# Substitutions in a minibinder against a Nonomuraea cavernae thioesterase

The target was a thioesterase from Nonomuraea cavernae, possibly a single domain of it.

Target sequence: MVRFADIDSLGHVNNVRFFDYLEDARLGMLHIDPYKAGDAPFKSLVVARHEIDYRRPLGFRAEPVLVETWVTELRPVRFTLQYEIRDEDEVFVTATSVIVAYDVERAAPRRLTDDEVAYLRRFQAAG

Starting minibinder: MSRAEEEARRLYEVFKERFGDDYEVILMELRLSGYAETLAPAVEVRSKRTGRILGRIYFLDIGDDLAIDIEAHSEEFFEVAIAFLRSRGLI

The two are predicted to dock like this:
């Protein structure tokens, strides 16, 4: 999933702002996009792990950056999202999220449904 | 008032009661990119001393259902959030 983010007027984007871009990408991919497309949306998900690597500073610029998000690992009860914030030349931020399907009533992980798996495979990287 | 807003407000009060003066509990509505002006109510708990986020919960209206996305960085935040969701029958 590719999304665009605008650079604010501060001269470069601070680390809190990168976190917001990554959250926009995640919530859009998992919840908003599928709902608007008429797909079966995810009900309860837990981000069990989230890691961000700030590789290069991102200075002020008129052109937006790309926020790319894809599935790198798909397991029966969890999956991994990989993120990059970049332009055509450079990667500014990389990140990963380990996301667990969760059954709130049981307070425990649950299996992903067939529909959820099918949706995630649309974004799965080769390998 | 949407169901997402109602549940976020209820959770906000639960977090305010549970987390003491060392924490700030923030009720917010976040604008989600790509789909224009979609707002997602969220509740965040943050350390006043360090600014560290203990966690955030988003409530998303998805038609007849409510989707819930939990990002927890502390076990206590997660336990309180799950107990709330169970008490409300949110699945």
């Amino acid at each position: 999933m590719v999304r665009f983010a605008d650079i604010d007027s501060l001269g470069h984007v601070n680390n809190v702002r990168f976190f917001d871009y990554l959250e926009d990408a995640r919530l859009g991919m998992l919840h908003i996009d599928p709902y608007k497309a008429g797909d079966a949306p995810f009900k309860s998900l837990v981000v069990a792990r989230h890691e961000i690597d700030y590789r290069r500073p991102l200075g002020f610029r008129a052109e937006p950056v790309l926020v790319e998000t894809w599935v790198t690992e798909l397991r029966p009860v969890r999956f991994t999202l990989q993120y990059e914030i970049r332009d055509e030349d450079e990667v500014f931020v990389t990140a990963t999220s380990v996301i667990v399907a969760y059954d709130v009533e049981r307070a425990a992980p649950r299996r992903l449904t067939d529909d959820e798996v099918a949706y995630l495979r649309r974004f799965q990287a080769a390998g | 008032m949407s169901r997402a807003e109602e549940e976020a407000r209820r959770l906000y009060e639960v977090f305010k009661e549970r987390f003491g003066d060392d924490y700030e509990v923030i009720l917010m509505e976040l604008r989600l990119s790509g789909y224009a002006e979609t707002l997602a109510p969220a509740v965040e708990v943050r350390s006043k001393r360090t600014g560290r986020i203990l966690g955030r919960i988003y409530f998303l209206d998805i038609g007849d259902d409510l989707a819930i996305d939990i990002e927890a960085h502390s076990e206590e935040f997660f336990e309180v959030a799950i107990a709330f969701l169970r008490s409300r029958g949110l699945i």

All structures and outcomes below are computed predictions, and none was measured experimentally.

Trial 1. Gly63Tyr changed a binder loop residue whose backbone hydrogen-bonded to target Tyr35. Against the starting design, the substitution was a predicted setback. No reliable bound arrangement emerged, so the loop may have lacked room for a ring or needed glycine's flexibility.

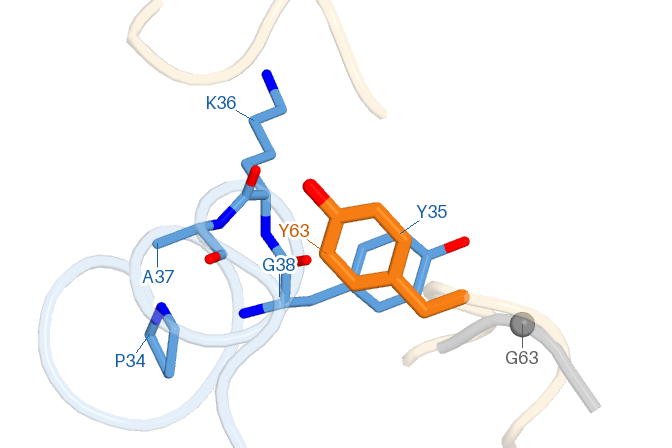
Gly63Tyr near target Pro34, Tyr35 and Lys36, with the old residue in gray, the new one in orange and target residues in blue. In every panel, a dashed line is a polar contact in that particular model; some don't hold up in repeat predictions, and the text doesn't count them.

Trial 2. Tyr58Gln altered the binder's third strand, where tyrosine hydrogen-bonded to target Glu23 and lay against Glu23 and Leu27. The variant was predicted to lower affinity, and its placement was uncertain. Glutamine can also donate hydrogen bonds, so the ring's packing was probably the greater loss.

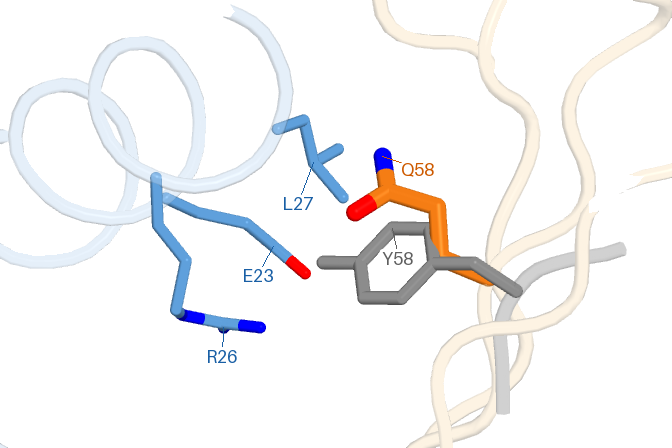
Tyr58Gln with target Glu23, Arg26 and Leu27.

Trial 3. Ile70Gly removed a fourth-strand side chain that rested on target Val46, at a position making backbone hydrogen bonds with target Leu45 and Val47. The variant lost predicted affinity and could not be placed reliably. Glycine offers no side-chain packing and probably loosened the strand pairing.

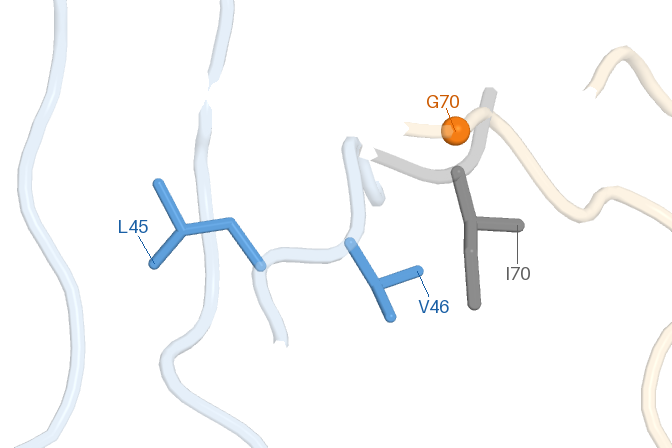
Ile70Gly with target Leu45 and Val46.

Trial 4. Tyr35Leu replaced a binder loop residue that touched target Ile32, Asp33 and Lys36 and hydrogen-bonded to Asp33. The prediction was affinity-neutral, and the starting design remained the running best. Leucine made only a backbone hydrogen bond to target Lys36, suggesting that the tyrosine's contacts were dispensable.

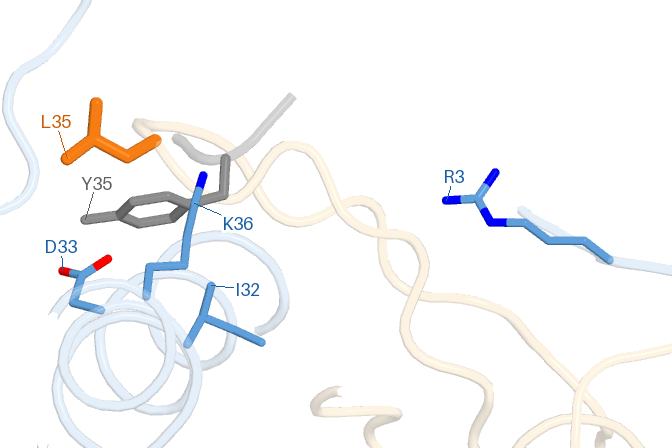
Binder Tyr35Leu with target Arg3, Ile32, Asp33 and Lys36.

Trial 5. Ile62Leu reshaped a third-strand side chain that contacted target Tyr35 and Pro41. The variant outperformed the running best in the prediction and replaced it. Leucine lay against target Ile32 and Tyr35, and both its backbone and binder Asp64 hydrogen-bonded to that tyrosine. Binder Ile68 and Ile70 lost backbone bonds to target Lys43 and Leu45, respectively, but a better fit against the target helix may have outweighed this.

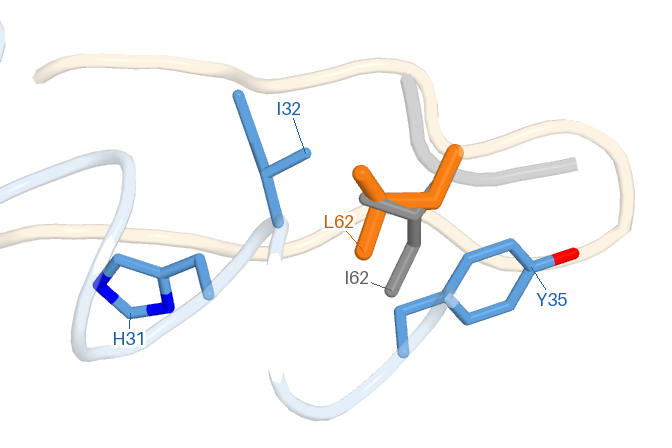
Ile62Leu with target His31, Ile32 and Tyr35.

Trial 6. Ala72Val enlarged a fourth-strand residue whose backbone paired with target Val47. It left a weaker predicted binder. Valine kept the pairing and added contact with target Val46, while binder Ile70 regained its bond to target Leu45, so the contacts did not explain the decline.

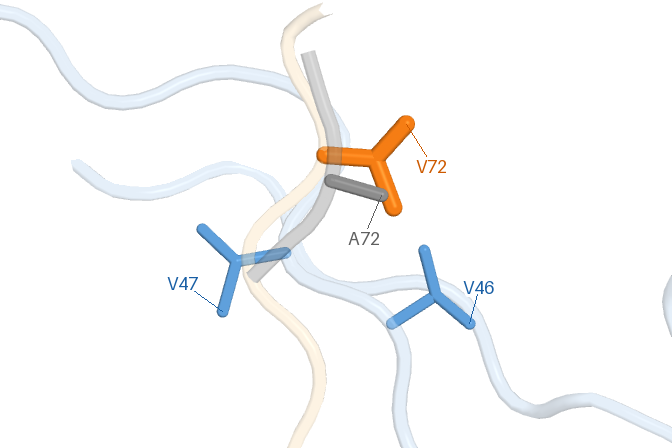
Ala72Val with target Val46 and Val47.

Trial 7. Phe78Arg changed a residue in the binder's second helix that packed against target Val46 and Tyr102. The predicted result was a large setback, with no dependable docking. A charged group was probably poorly tolerated on this hydrophobic patch.

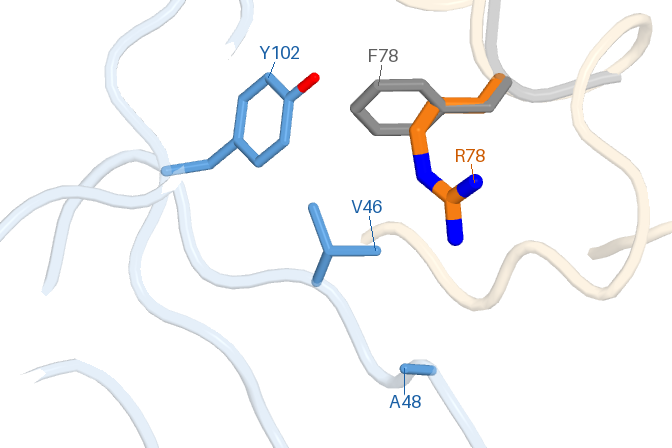
Phe78Arg with target Val46, Ala48 and Tyr102.

Trial 8. Leu62Asn replaced the leucine that touched target Ile32 and Tyr35 and bonded to Tyr35 through its backbone. The variant was predicted to be affinity-lowering, and its position on the target was unresolved. Asparagine is roughly leucine-shaped but polar, suggesting that the site needed a nonpolar surface.

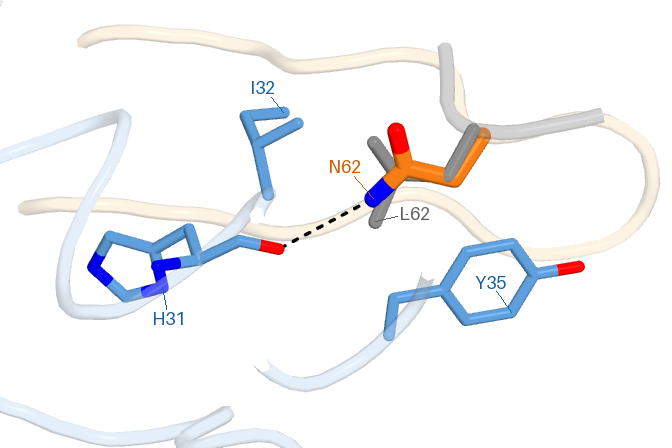
Leu62Asn with target His31, Ile32 and Tyr35.

Trial 9. Leu32Ala shortened a first-strand side chain lying against target Asp24 and Leu27. The variant lost much of its predicted affinity and had no convincing bound position. A methyl group probably could not reach far enough to cover target Leu27.

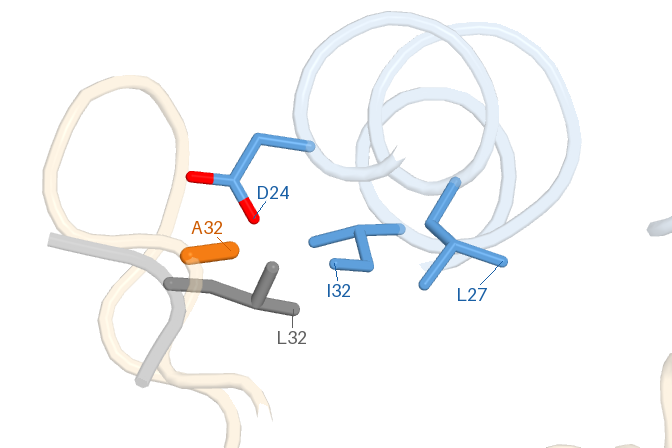
Binder Leu32Ala with target Asp24, Leu27 and Ile32.

Trial 10. Gly34Lys, Glu71Val, Val80Ala and Arg86Lys came together. In the binder, loop residue Gly34 grazed target Asp24, and fourth-strand Glu71 touched target Val47 close to the like charge of target Glu23. On the second helix, Val80 had no steady contact, and Arg86 brushed target Val104 and Glu105. The set was predicted to enhance affinity greatly and became the running best. Lys34 formed a salt bridge with target Asp33, Val71 kept the Val47 contact without the repulsion, and the helix contacts changed little. Binder Ile53 also reached target Phe19, and binder Arg56 bridged to target Asp20. Better charge matching was a plausible cause, although no substitution was isolated.

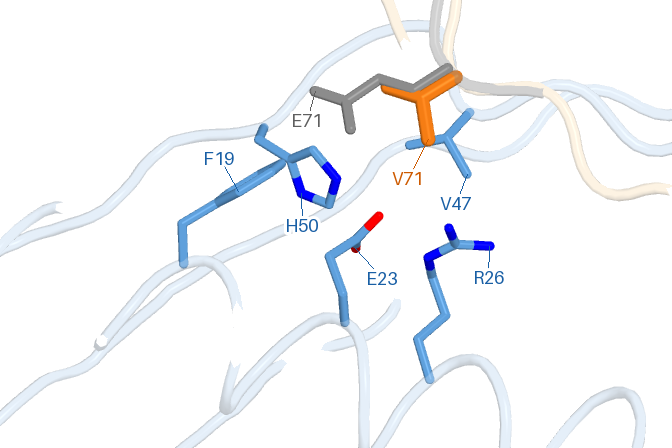
Glu71Val with target Phe19, Glu23, Arg26, Val47 and His50.

Trial 11. Leu30Asn changed a first-strand residue packed against target Asp20 and Glu23. In the prediction, it fell far short of the running best. Asparagine made no lasting contact, and binder Leu32 and Lys34 lost packing too. Leucine probably helped seat this stretch against the target helix, despite the acidic surroundings.

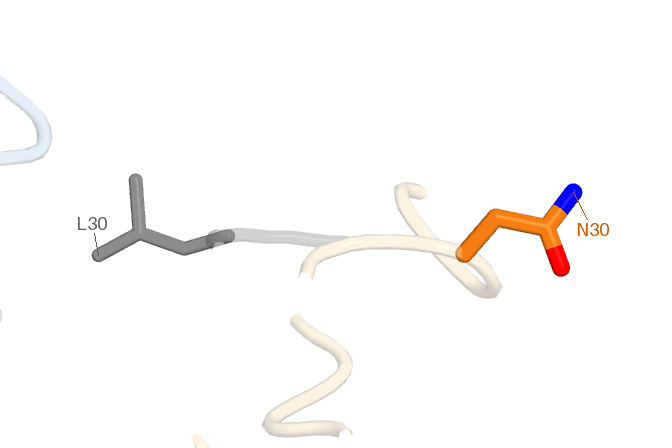
Leu30Asn, with no target residue close enough to be drawn.

Trial 12. Asp61Glu lengthened a third-strand side chain that had no steady target contact. It left a stronger predicted binder, which became the running best. Glutamate made no steady contact either, but binder Lys34, Tyr35 and Leu60 gained packing on target Ile32, Tyr35 and His31, respectively, while other contacts lapsed. The effect was presumably indirect, perhaps reflecting glutamate's greater tolerance of a strand conformation.

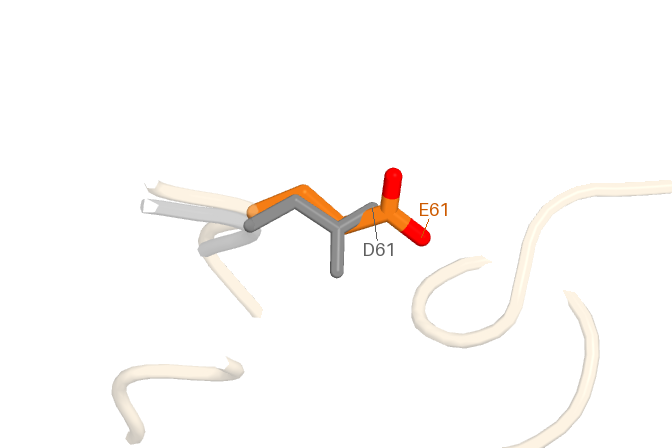
Asp61Glu, with no target residue near enough to appear.

Trial 13. Met28Lys, Arg56Ala, Tyr58Asn and Phe78Met were combined. Binder Met28, on the first strand, grazed target Asp20, while Arg56, on the third, lay on target Phe19 and bridged to Asp20. Binder Tyr58 held target Glu23 and Leu27, and Phe78 covered target Val46 and Tyr102. The set was a predicted setback. Lys28 formed salt bridges with target Asp20 and Glu23, and Met78 kept both contacts. However, Ala56 made only glancing contact, and Asn58 retained the Glu23 hydrogen bond without the packing. Those losses may have outweighed the new bridges, but the effects could not be separated.

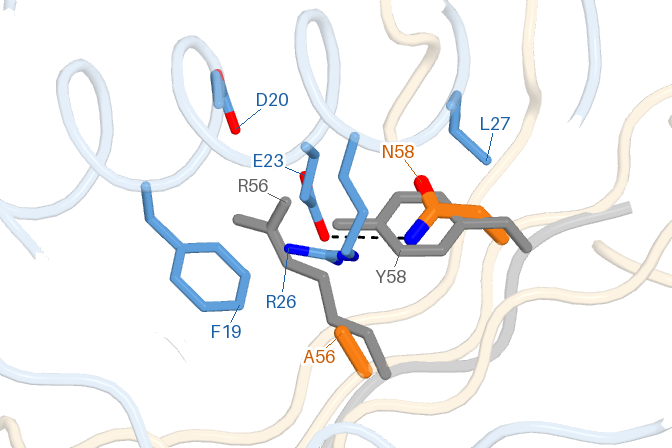
Tyr58Asn and Arg56Ala with target Phe19, Asp20, Glu23, Arg26 and Leu27.

Trial 14. Gly63Ser added a small side chain to the loop glycine bonded to target Tyr35. The variant was predicted to lower affinity sharply. Serine touched that tyrosine but lost the backbone hydrogen bond, and binder Leu62 lost contact with target His31. Together with Gly63Tyr, this suggested that the loop needed a conformation best reached by glycine.

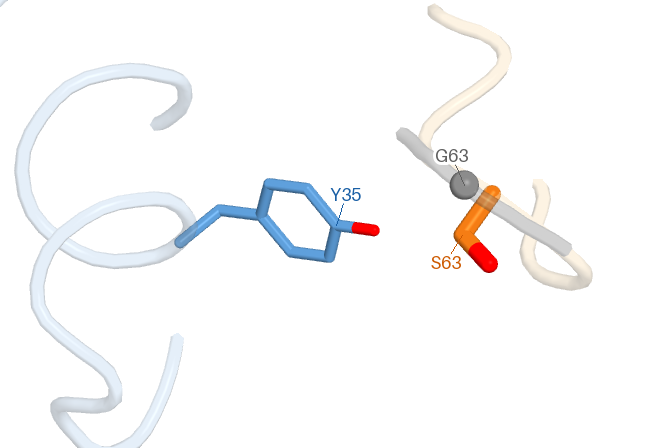
Gly63Ser with target Tyr35.

Trial 15. Val71Pro changed the fourth-strand residue resting on target Val47 and His50. The variant suffered a large loss of predicted affinity. Proline kept only the Val47 contact, and binder Lys34 lost its packing on target Gly28, Ile32 and Asp33. Proline's ring and missing amide hydrogen probably distorted the strand and shifted the binder.

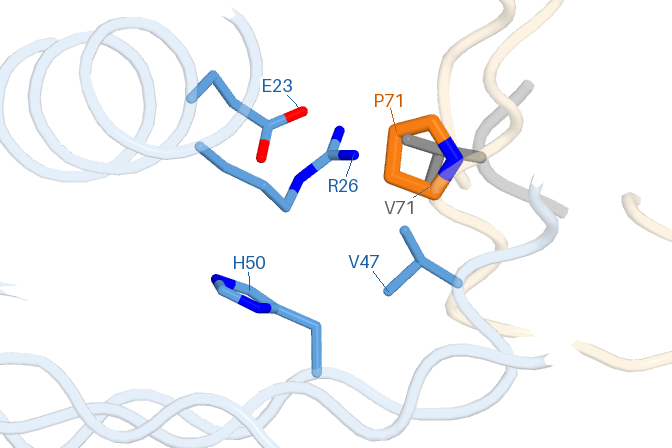
Val71Pro with target Glu23, Arg26, Val47 and His50.

Trial 16. Leu30Val, Leu32Gln, Leu62Ile and Ile70Val altered four binder strand residues. Leu30 touched target Asp20 and Glu23, Leu32 touched target Leu27, Leu62 touched target His31 and Tyr35, and Ile70 lay on target Val46 while pairing with Val47. The set was predicted to reduce affinity severely, and no trustworthy complex emerged. Shortening two side chains, making another polar and undoing Ile62Leu probably eroded the packing, although no single substitution could be blamed.

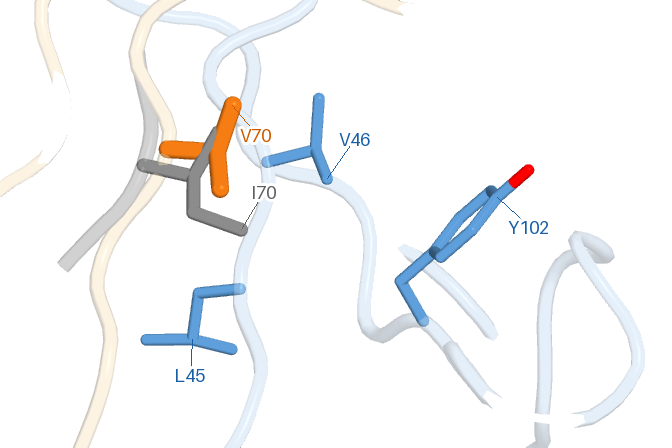
Ile70Val with target Leu45, Val46 and Tyr102.

The best design overall came from trial 12 and carried Gly34Lys, Asp61Glu, Ile62Leu, Glu71Val, Val80Ala and Arg86Lys. Its interface was modelled with confidence, and it was predicted to bind far better than the start.

Final sequence: MSRAEEEARRLYEVFKERFGDDYEVILMELRLSKYAETLAPAVEVRSKRTGRILGRIYFLELGDDLAIDIVAHSEEFFEAAIAFLKSRGLI

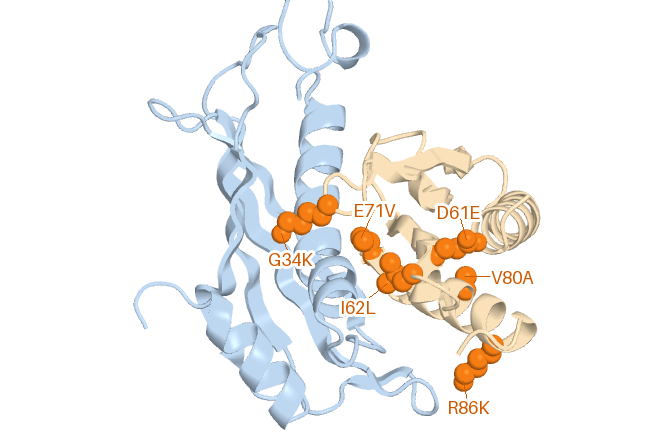
The final complex, with the target in pale blue, the binder in pale orange and side chains differing from the start as orange spheres.

The predictions favored a binder that covered the target's helical surface with sizeable, largely nonpolar side chains: Leu30 on target Asp20 and Glu23, Leu32 on target Leu27, Tyr58 on target Glu23 and Leu27, and Leu62 on target His31 and Tyr35. They also favored backbone pairing with target Val47 through binder Ile70 and Ala72, and a hydrophobic residue such as Phe78 over target Val46 and Tyr102. Binder Lys34, Arg56 and Asp69 met opposite charges at target Asp33, Asp20 and Arg26, and Val71 avoided repelling target Glu23, although none of these benefits was isolated. Glutamate was preferred to aspartate at binder position 61, while position 35 tolerated leucine. The predictions argued against shrinking the packing residues or making them polar, enlarging Ala72, replacing Gly63, and putting glycine or proline into the pairing strand.